# Shaping a minibinder against HxsD

The target is HxsD, a bacterial His-Xaa-Ser system protein, and the sequence used may represent just one domain of it.

Target sequence: MKEIIKKIEENKLLLTVPNSIYEKEAILNASYKYTDKCYINIEPIETITEIYFQKKNESINLESIALDFGNELIDQQIRLTTGREYKVIREELVKKAFSSISK

The site is a helical stretch near the target's C-terminus, where hydrophobic and charged side chains intermingle. An 83-residue minibinder meets it mainly through binder helices 2 and 4.

Starting binder: SEEEEEIFERFYDRLREVFGMPEEDIEILKKFLKNNFTEEELKEIAKGMLKILKESKSEQEFLEGFIELMKSLIAISEEKESQ

The two are predicted to dock like this:
């Protein structure tokens, strides 16, 4: 495993991700899914983003959440890419759906 | 046919579930299909949709299948217009 996950304290963990791979929106979308279990602080710093997780109660396993978050982040980044591709396709579908006006 | 309509509705339901596709976009898709393809062609499209529904192993794979299907249908519709 890459050394992008660091345990700061018993109830705090730092995950560092590269801005060259993950957009701000993907990070926010992934983080939102864990706000019921953790207090989450997101600090973008030039080429990286630092994401701090603090568990809300003792039953929370931060290491497990950080691993799940990594997978969720990949998922969210791919969804953004697919969404942009769909927006282009949607414009073509609109043109073709209403082309009877021009025919 | 009723069988083909059921396949289309399953596909639209999956788009709502996986992609959160708004009803406005579903209606655009329905209109695109209705206005650009014959009943025979719609039967083949339904087969393609069913294949995507059955063979996709993940939400992302389903969306990619949808995207590729739409690209193919747009290209076919453009080819028909040029003839």
């Amino acid at each position: 495993m890459k050394e992008i996950i660091k345990k700061i304290e018993e109830n705090k963990l730092l995950l560092t991700v590269p801005n060259s791979i993950y957009e701000k929106e993907a990070i926010l979308n992934a983080s939102y899914k864990y706000t019921d279990k953790c207090y989450i602080n997101i600090e973008p710093i030039e080429t990286i983003t630092e994401i701090y997780f603090q568990k809300k109660n003792e039953s929370i396993n931060l290491e497990s959440i950080a691993l799940d978050f990594g997978n969720e982040l990949i998922d969210q980044q791919i969804r953004l890419t697919t969404g942009r591709e769909y927006k282009v396709i949607r414009e073509e579908l609109v043109k073709k759906a209403f082309s009877s006006i021009s025919k | 046919s009723e069988e083909e309509e059921e396949i289309f509705e399953r596909f639209y339901d999956r788009l709502r579930e996986v992609f959160g596709m708004p009803e406005e976009d579903i209606e655009i898709l329905k209109k695109f299909l209705k206005n650009n393809f014959t009943e025979e062609e719609l039967k083949e499209i339904a087969k393609g949709m069913l294949k995507i529904l059955k063979e996709s192993k993940s939400e992302q794979e389903f969306l990619e299948g949808f995207i590729e299907l739409m690209k193919s249908l747009i290209a076919i519709s453009e080819e028909k217009e040029s003839q």

Nothing here has been assayed: all structures and effects on binding are model predictions. The starting binder is the first running best, and each trial modifies the running best. In every contact described, the partner residue belongs to the target.

## Trial 1

The replacements are F to P at position 19 and K to R at 31. Loop residue F19 rests on target Y86, and K31 in helix 2 lies against A97 and F98.

Under this variant, interaction with the target is predicted to be favoured, and both replacements are carried forward. R31 keeps lysine's partners, while P19 has no lasting contact. These contacts do not explain the gain.

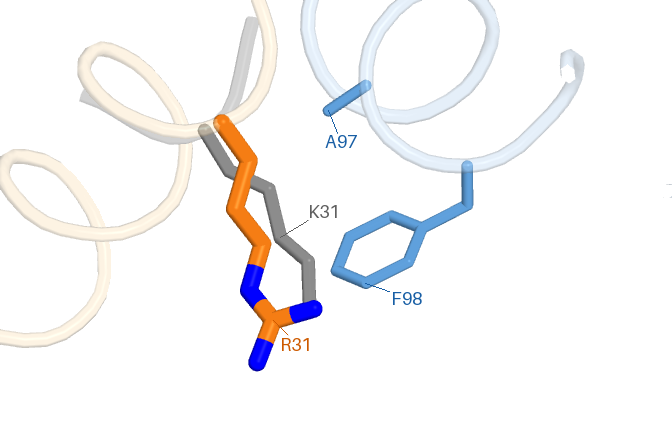
K to R at 31 beside target A97 and F98, with the old side chain gray, the new one orange and target residues blue. Each close-up shows one of several predicted models, with close polar atoms joined by dashes; some don't hold up in repeat predictions, and the text doesn't count them.

## Trial 2

This trial changes D to Y at position 25, N to L at 35, I to D at 67 and E to I at 68. D25 bonds to target Y86 and R90, N35 to A97's backbone. I67 contacts E85 and Y86, and E68 sits near the like-charged E85.

Computed scoring places the variant far below the running best. No reliable complex emerges. Losing D25's hydrogen bond and salt bridge may contribute, as may putting another acid beside target E85.

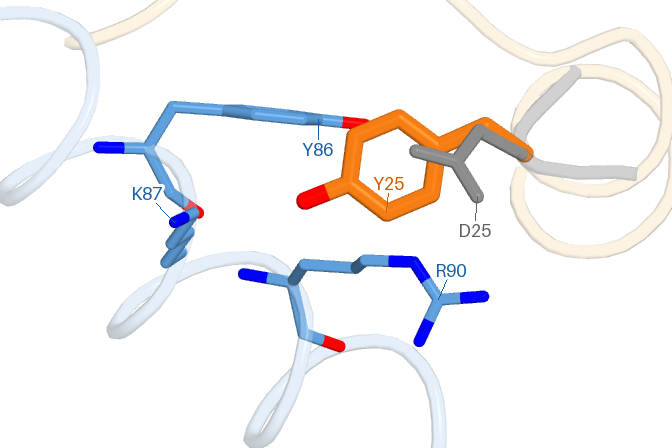
D to Y at 25, overlaid on the earlier pose, with target Y86, K87 and R90.

## Trial 3

The replacements are E to W at position 24, I to S at 28, N to Y at 36 and I to L at 74. E24 pairs with target R90, and N36 bonds to K96's backbone. I28 covers L93 and V94; I74 covers I89, E92 and L93.

This binder is predicted to underperform the running best. W24 reaches F98, Y36 leans on K96, and L74 touches E92 and K96. S28 keeps its partners, but a small polar residue probably shields them poorly.

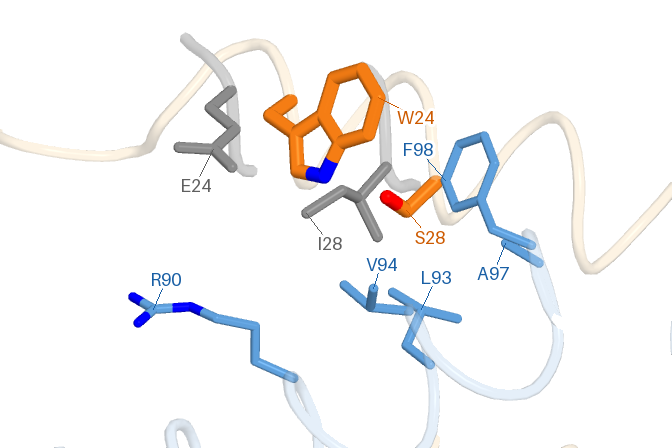
I to S at 28 and E to W at 24, with target R90, L93, V94 and F98.

## Trial 4

Here D becomes Q at position 25, I becomes T at 67, I becomes V at 74 and E becomes K at 78. D25 holds target Y86 and R90, the isoleucines line the stretch from E85 to L93, and E78 touches K96.

Predicted interaction is strongly disfavoured, and the model cannot place the binder with confidence. Plausibly, Q25 forfeits a charge pair while K78 repels target K96.

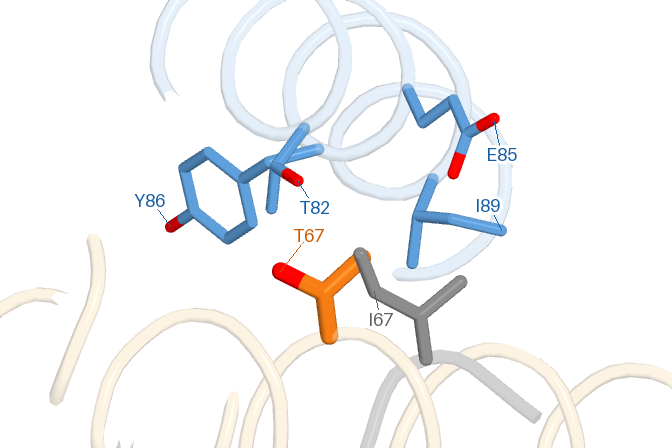
I to T at 67, with target T82, E85, Y86 and I89.

## Trial 5

The replacements are E to Y at position 24, D to M at 25, F to Y at 32 and M to E at 70. Both acids pair with target R90. F32 lies across L93, K96 and A97, and M70 across I89 and L93.

Computed scoring puts this variant below the running best. The binder docks differently: Y24 grazes I89, M25 lies along I89 to K96, and Y32 and E70 meet Y86. Removing both partners of R90 while charging a hydrophobic contact may undo the original arrangement.

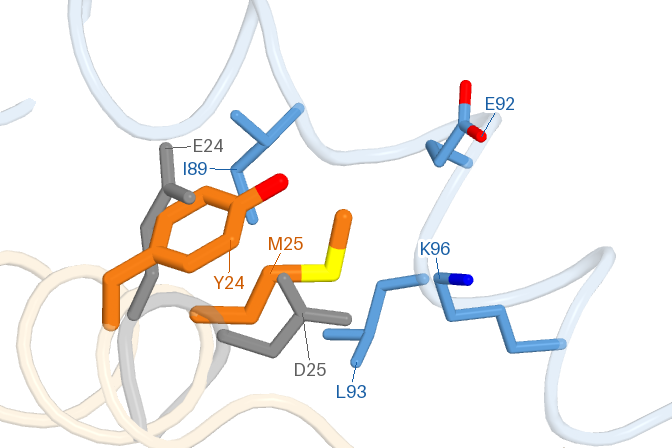
D to M at 25 and E to Y at 24, the old binder overlaid on the new pose, with target I89, E92, L93 and K96.

## Trial 6

Helix 2 receives E to Q at position 24, D to Y at 25, F to W at 32 and N to Q at 35. The acids engage target R90, F32 covers L93, K96 and A97, and N35 bonds to A97's backbone.

The binder is expected to fall far short of the running best, with no dependable pose. R90 again loses both acids, and tryptophan may be too bulky for position 32.

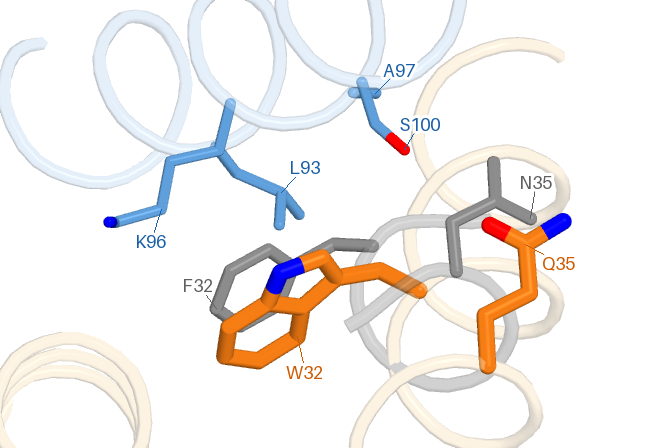
F to W at 32 and N to Q at 35, with target L93, K96 and A97.

## Trial 7

Helix 4 receives I to Q at position 67, E to M at 68, I to T at 74 and E to D at 78. I67 and E68 adjoin target E85, I74 covers I89, E92 and L93, and E78 touches K96.

Interaction is predicted to be heavily disfavoured. No trustworthy pose shows why, though threonine would offer less hydrophobic cover to target L93.

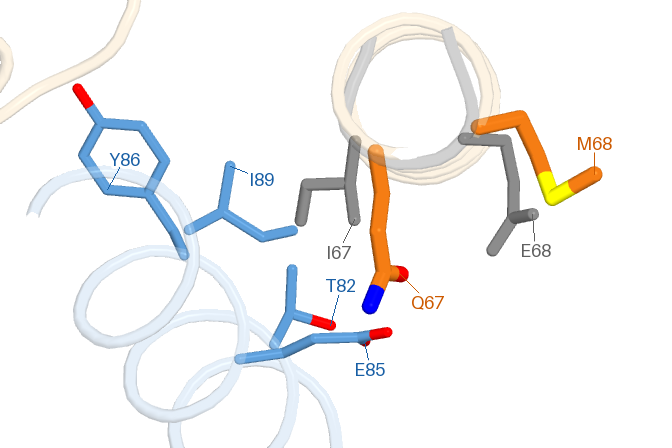
I to Q at 67 and E to M at 68, overlaid on the earlier pose, with target E85, Y86 and I89.

## Trial 8

The replacements are F to A at position 32 and S to Y at 77. F32 spans target L93, K96 and A97, while S77 only brushes K96.

Computed scoring ranks the pair far below the running best, and the docking is uncertain. Removing the phenyl ring probably leaves a gap, although Y77 could also crowd K96.

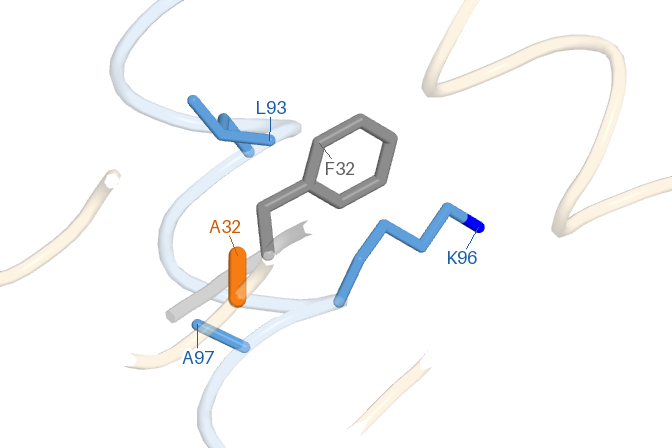
F to A at 32, with target L93, K96 and A97.

## Trial 9

This trial changes Q to N at position 60, I to N at 67 and E to D at 78. Q60 touches target I78 and bonds to T82. I67 contacts E85 and Y86, and binder E78 touches K96 near the like-charged E92.

The binder is predicted to outbind the running best, and all three replacements are kept. N60 hydrogen-bonds to target D75, including its backbone, and rests on I78 and R79. N67 bonds to E85 and T82's backbone, and D78 forms a salt bridge with K96. Short polar side chains seem to fit these partners well. D78 also appeared in trial 7, so it is no guarantee of a gain.

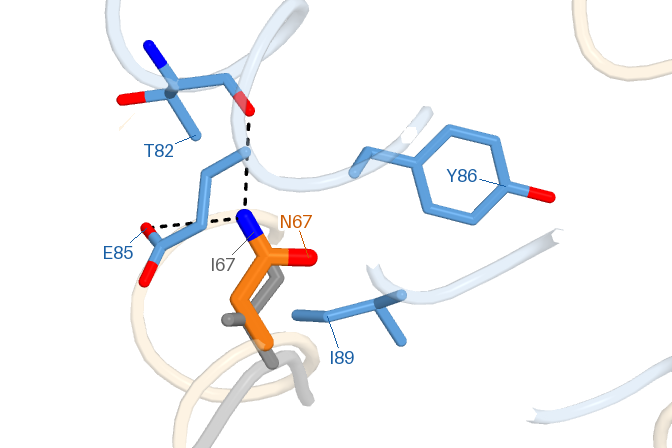
I to N at 67, with target T82, E85, Y86 and I89.

## Trial 10

The replacements are N to L at position 36 and S to A at 56. N36 bonds to the backbone of target K96; loop residue S56 has no regular partner.

Predicted interaction is essentially unaffected, and the running best stands. L36 lies against K96, A56 stays clear, and N35 loses its backbone bond. New packing, including binder L63 on target Y86, may compensate.

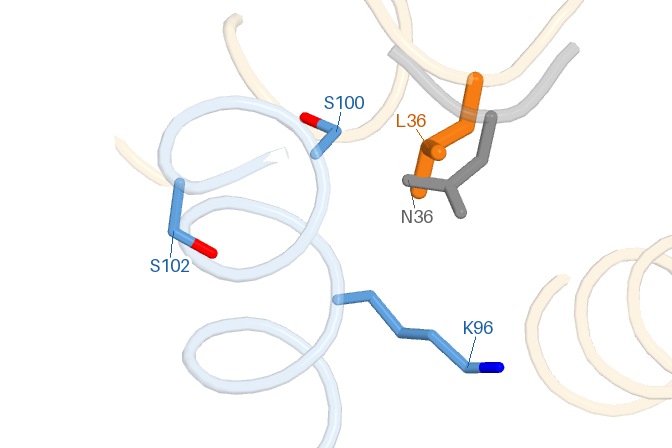
N to L at 36, with target K96, S100 and S102.

## Trial 11

Here N becomes H at position 35, L becomes F at 63 and N becomes R at 67. N35 bonds to target A97's backbone, L63 touches T82, and N67 bonds to T82 and E85.

Computed scoring places the variant below the running best. H35 scarcely reaches A97, F63 adds Y86, and R67 forms a salt bridge with E85. However, N60 loses its bonds to D75, suggesting that the added bulk displaces that end of helix 4.

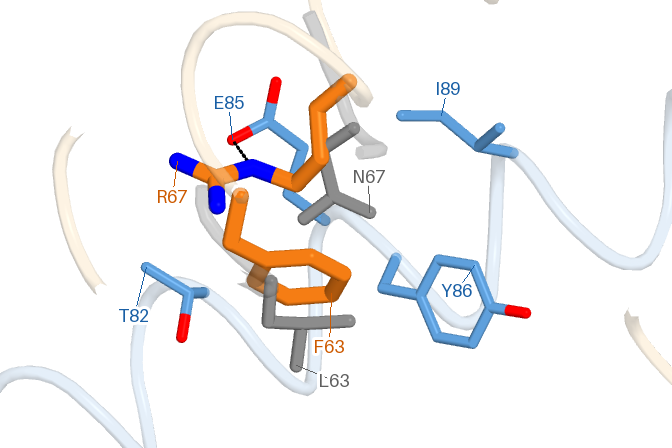
N to R at 67 and L to F at 63, with target T82, E85, Y86 and I89.

## Trial 12

The replacements are F to L at position 32, N to S at 35, N to H at 60 and E to Y at 81. F32 and N35 meet target A97, N60 bonds to D75, and E81 pairs with K96.

This binder is predicted to underperform the running best badly, and no convincing complex forms. Disturbing both ends of the interface together is a likely cause.

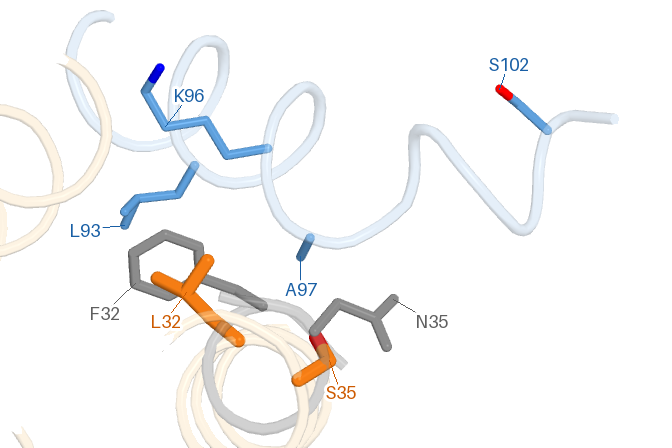
F to L at 32 and N to S at 35, with target L93, K96 and A97.

## Trial 13

This trial changes K to R at position 30, E to D at 59, L to M at 63 and E to I at 64. K30 and E59 lack stable contacts, L63 touches target T82, and E64 grazes I78 and T82.

Interaction is predicted to be favoured, and all four replacements are carried forward. Only position 63 changes partners, with M63 settling on Y86. Flexible methionine may suit that ring, but its contribution is not isolated.

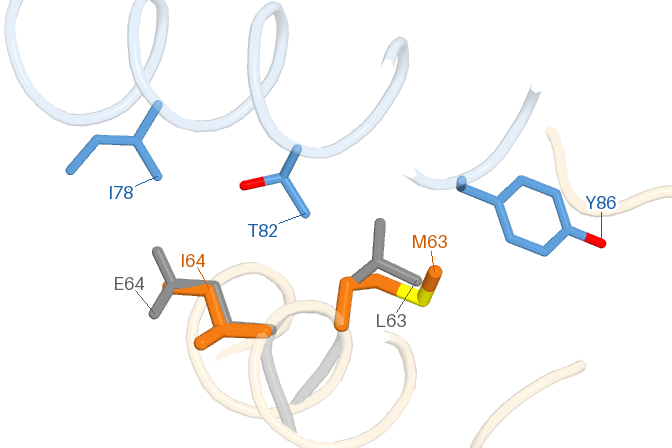
L to M at 63 and E to I at 64, with target I78, T82 and Y86.

## Trial 14

The replacements are N to D at position 60, F to K at 66 and S to A at 77. N60 bonds to target D75, F66 rests on Y86, and S77 bonds to K96.

Computed scoring leaves the variant far below the running best. The pose shifts, none of the new residues holds a contact, and M63 leaves Y86. D60 probably repels D75, while K66 removes aromatic packing.

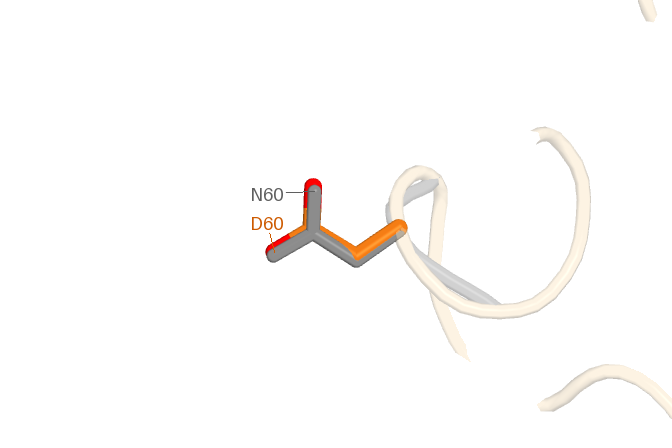
N to D at 60, the old binder overlaid on the new pose, with no target residue near enough to draw.

## Trial 15

Here P becomes L at position 19, E becomes H at 24, I becomes V at 28 and M becomes F at 63. P19 grazes target R79, E24 pairs with R90, I28 covers L93 and V94, and M63 touches Y86.

The binder is predicted roughly to match the running best, which is retained. V28 keeps both partners, L19 reaches Y86, and F63 spreads from R79 to Y86. This extra packing may offset losing E24's salt bridge and D25's hydrogen bond.

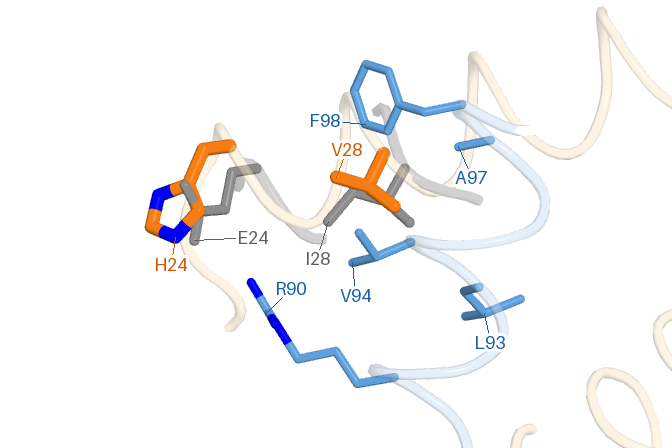
I to V at 28 and E to H at 24, with target R90, L93 and V94.

## Trial 16

The replacements are M to Q at position 21, I to L at 28, I to F at 64 and E to V at 68. M21 touches target Y86, I28 covers L93 and V94, I64 brushes I78 and T82, and E68 neighbours E85.

Predicted interaction is sharply disfavoured. Q21 bonds to Y86, while F64 and V68 contribute little contact. L28 loses L93, and N67 loses its bond to E85. Position 28 may need branching near the backbone, as in isoleucine and valine.

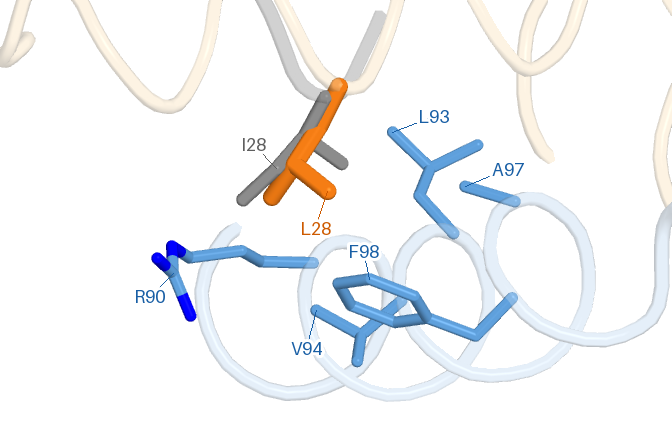
I to L at 28, with target R90, L93 and V94.

## Trial 17

This trial changes R to I at position 31, F to E at 32 and D to E at 78. R31 lies along target A97, F98 and I101, F32 covers L93, K96 and A97, and D78 pairs with K96.

Computed scoring sets the variant far below the running best. I31 loses contact, E32 leaves L93, and the backbone bonds from N35 and N36 disappear. E78 still pairs with K96 but approaches E92. Helix 2 probably loses its hydrophobic footing.

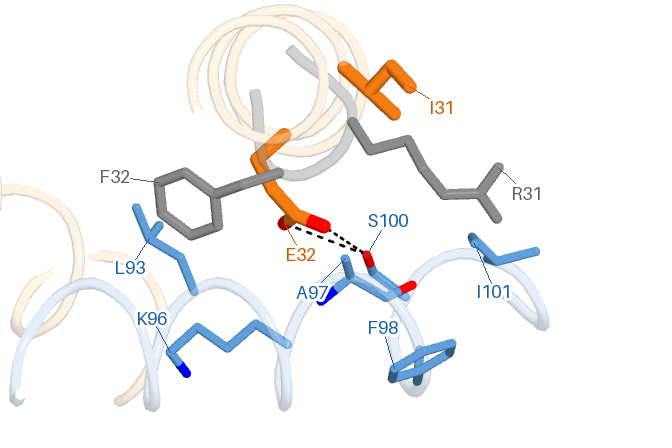
F to E at 32 and R to I at 31, with target L93, K96, A97, F98 and I101.

## Trial 18

The replacements are F to Y at position 32, N to W at 60, I to R at 74 and E to R at 81. F32 and I74 flank target L93, N60 bonds to D75, and E81 pairs with K96.

This binder is expected to trail the running best by far. Y32 loses A97, and W60 packs against I78, R79 and T82 without hydrogen bonds. R74 pairs with E92 but abandons L93, and R81 faces the like-charged K96. One new salt bridge apparently cannot repay these losses.

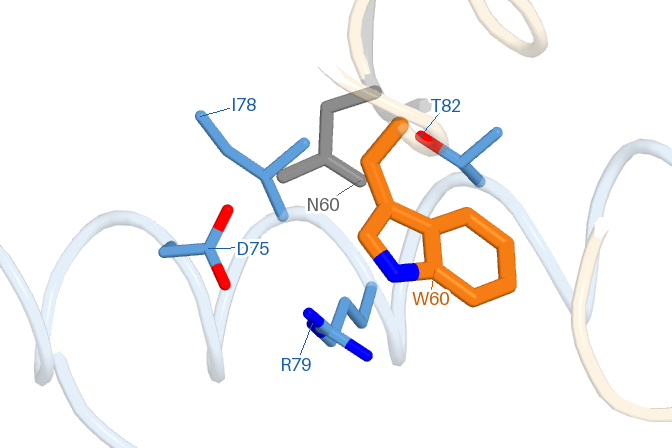
N to W at 60, with target D75, I78, R79 and T82.

## Trial 19

Here R becomes M at position 31, F becomes A at 32, N becomes Y at 36 and F becomes I at 66. R31 and F32 meet around target A97, N36 bonds to K96's backbone, and F66 touches Y86.

Interaction is predicted to be disfavoured. M31 merely grazes F98, A32 moves to V94 and F98, Y36 covers K96 and A97, and I66 keeps Y86. E24's salt bridge and D25's hydrogen bond vanish, suggesting that helix 2 resettles without F32's ring.

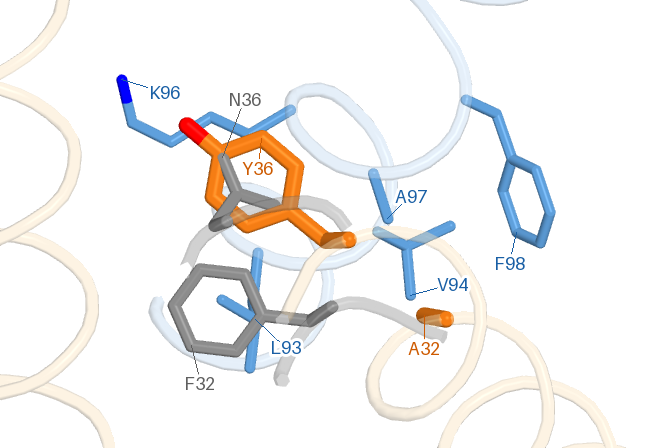
F to A at 32 and N to Y at 36, with target L93, V94, K96, A97 and F98.

## What the target asks of a binder

The best design overall comes from trial 13 and includes the replacements of trials 1 and 9. Its modelled interface is confident, and its predicted binding is far better than the starting binder's.

Final binder: SEEEEEIFERFYDRLREVPGMPEEDIEILRRFLKNNFTEEELKEIAKGMLKILKESKSDNEFMIGFNELMKSLIAISDEKESQ

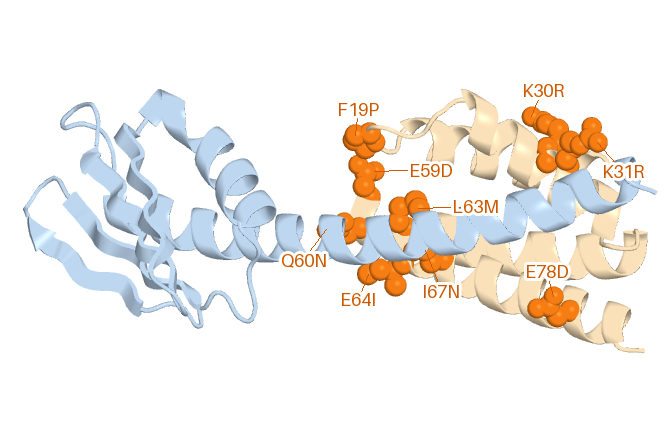
The final complex, with the target pale blue, the binder pale orange and side chains differing from the start as orange spheres.

Because replacements came in groups, preferences at single positions are inferences. The predictions favour a hydrophobic centre: binder F32, I28 or V28, M70 and I74 around target L93, with M21, F66 and methionine or perhaps phenylalanine at 63 against target Y86. Binder R31 extends this cover to target F98 and I101.

Around that centre, they favour closely matched polar groups. Binder N60 serves target D75, and N67 serves T82 and E85. Acids at binder positions 25, 78 and 81 meet target R90 and K96, while binder E24 and N36 appear more negotiable.

Every variant replacing binder D25, F32, I74 or N60 is predicted to bind less well. The predictions also argue against charges in the hydrophobic centre, an acid facing target D75, positive charge beside target K96, and added bulk that costs existing hydrogen bonds.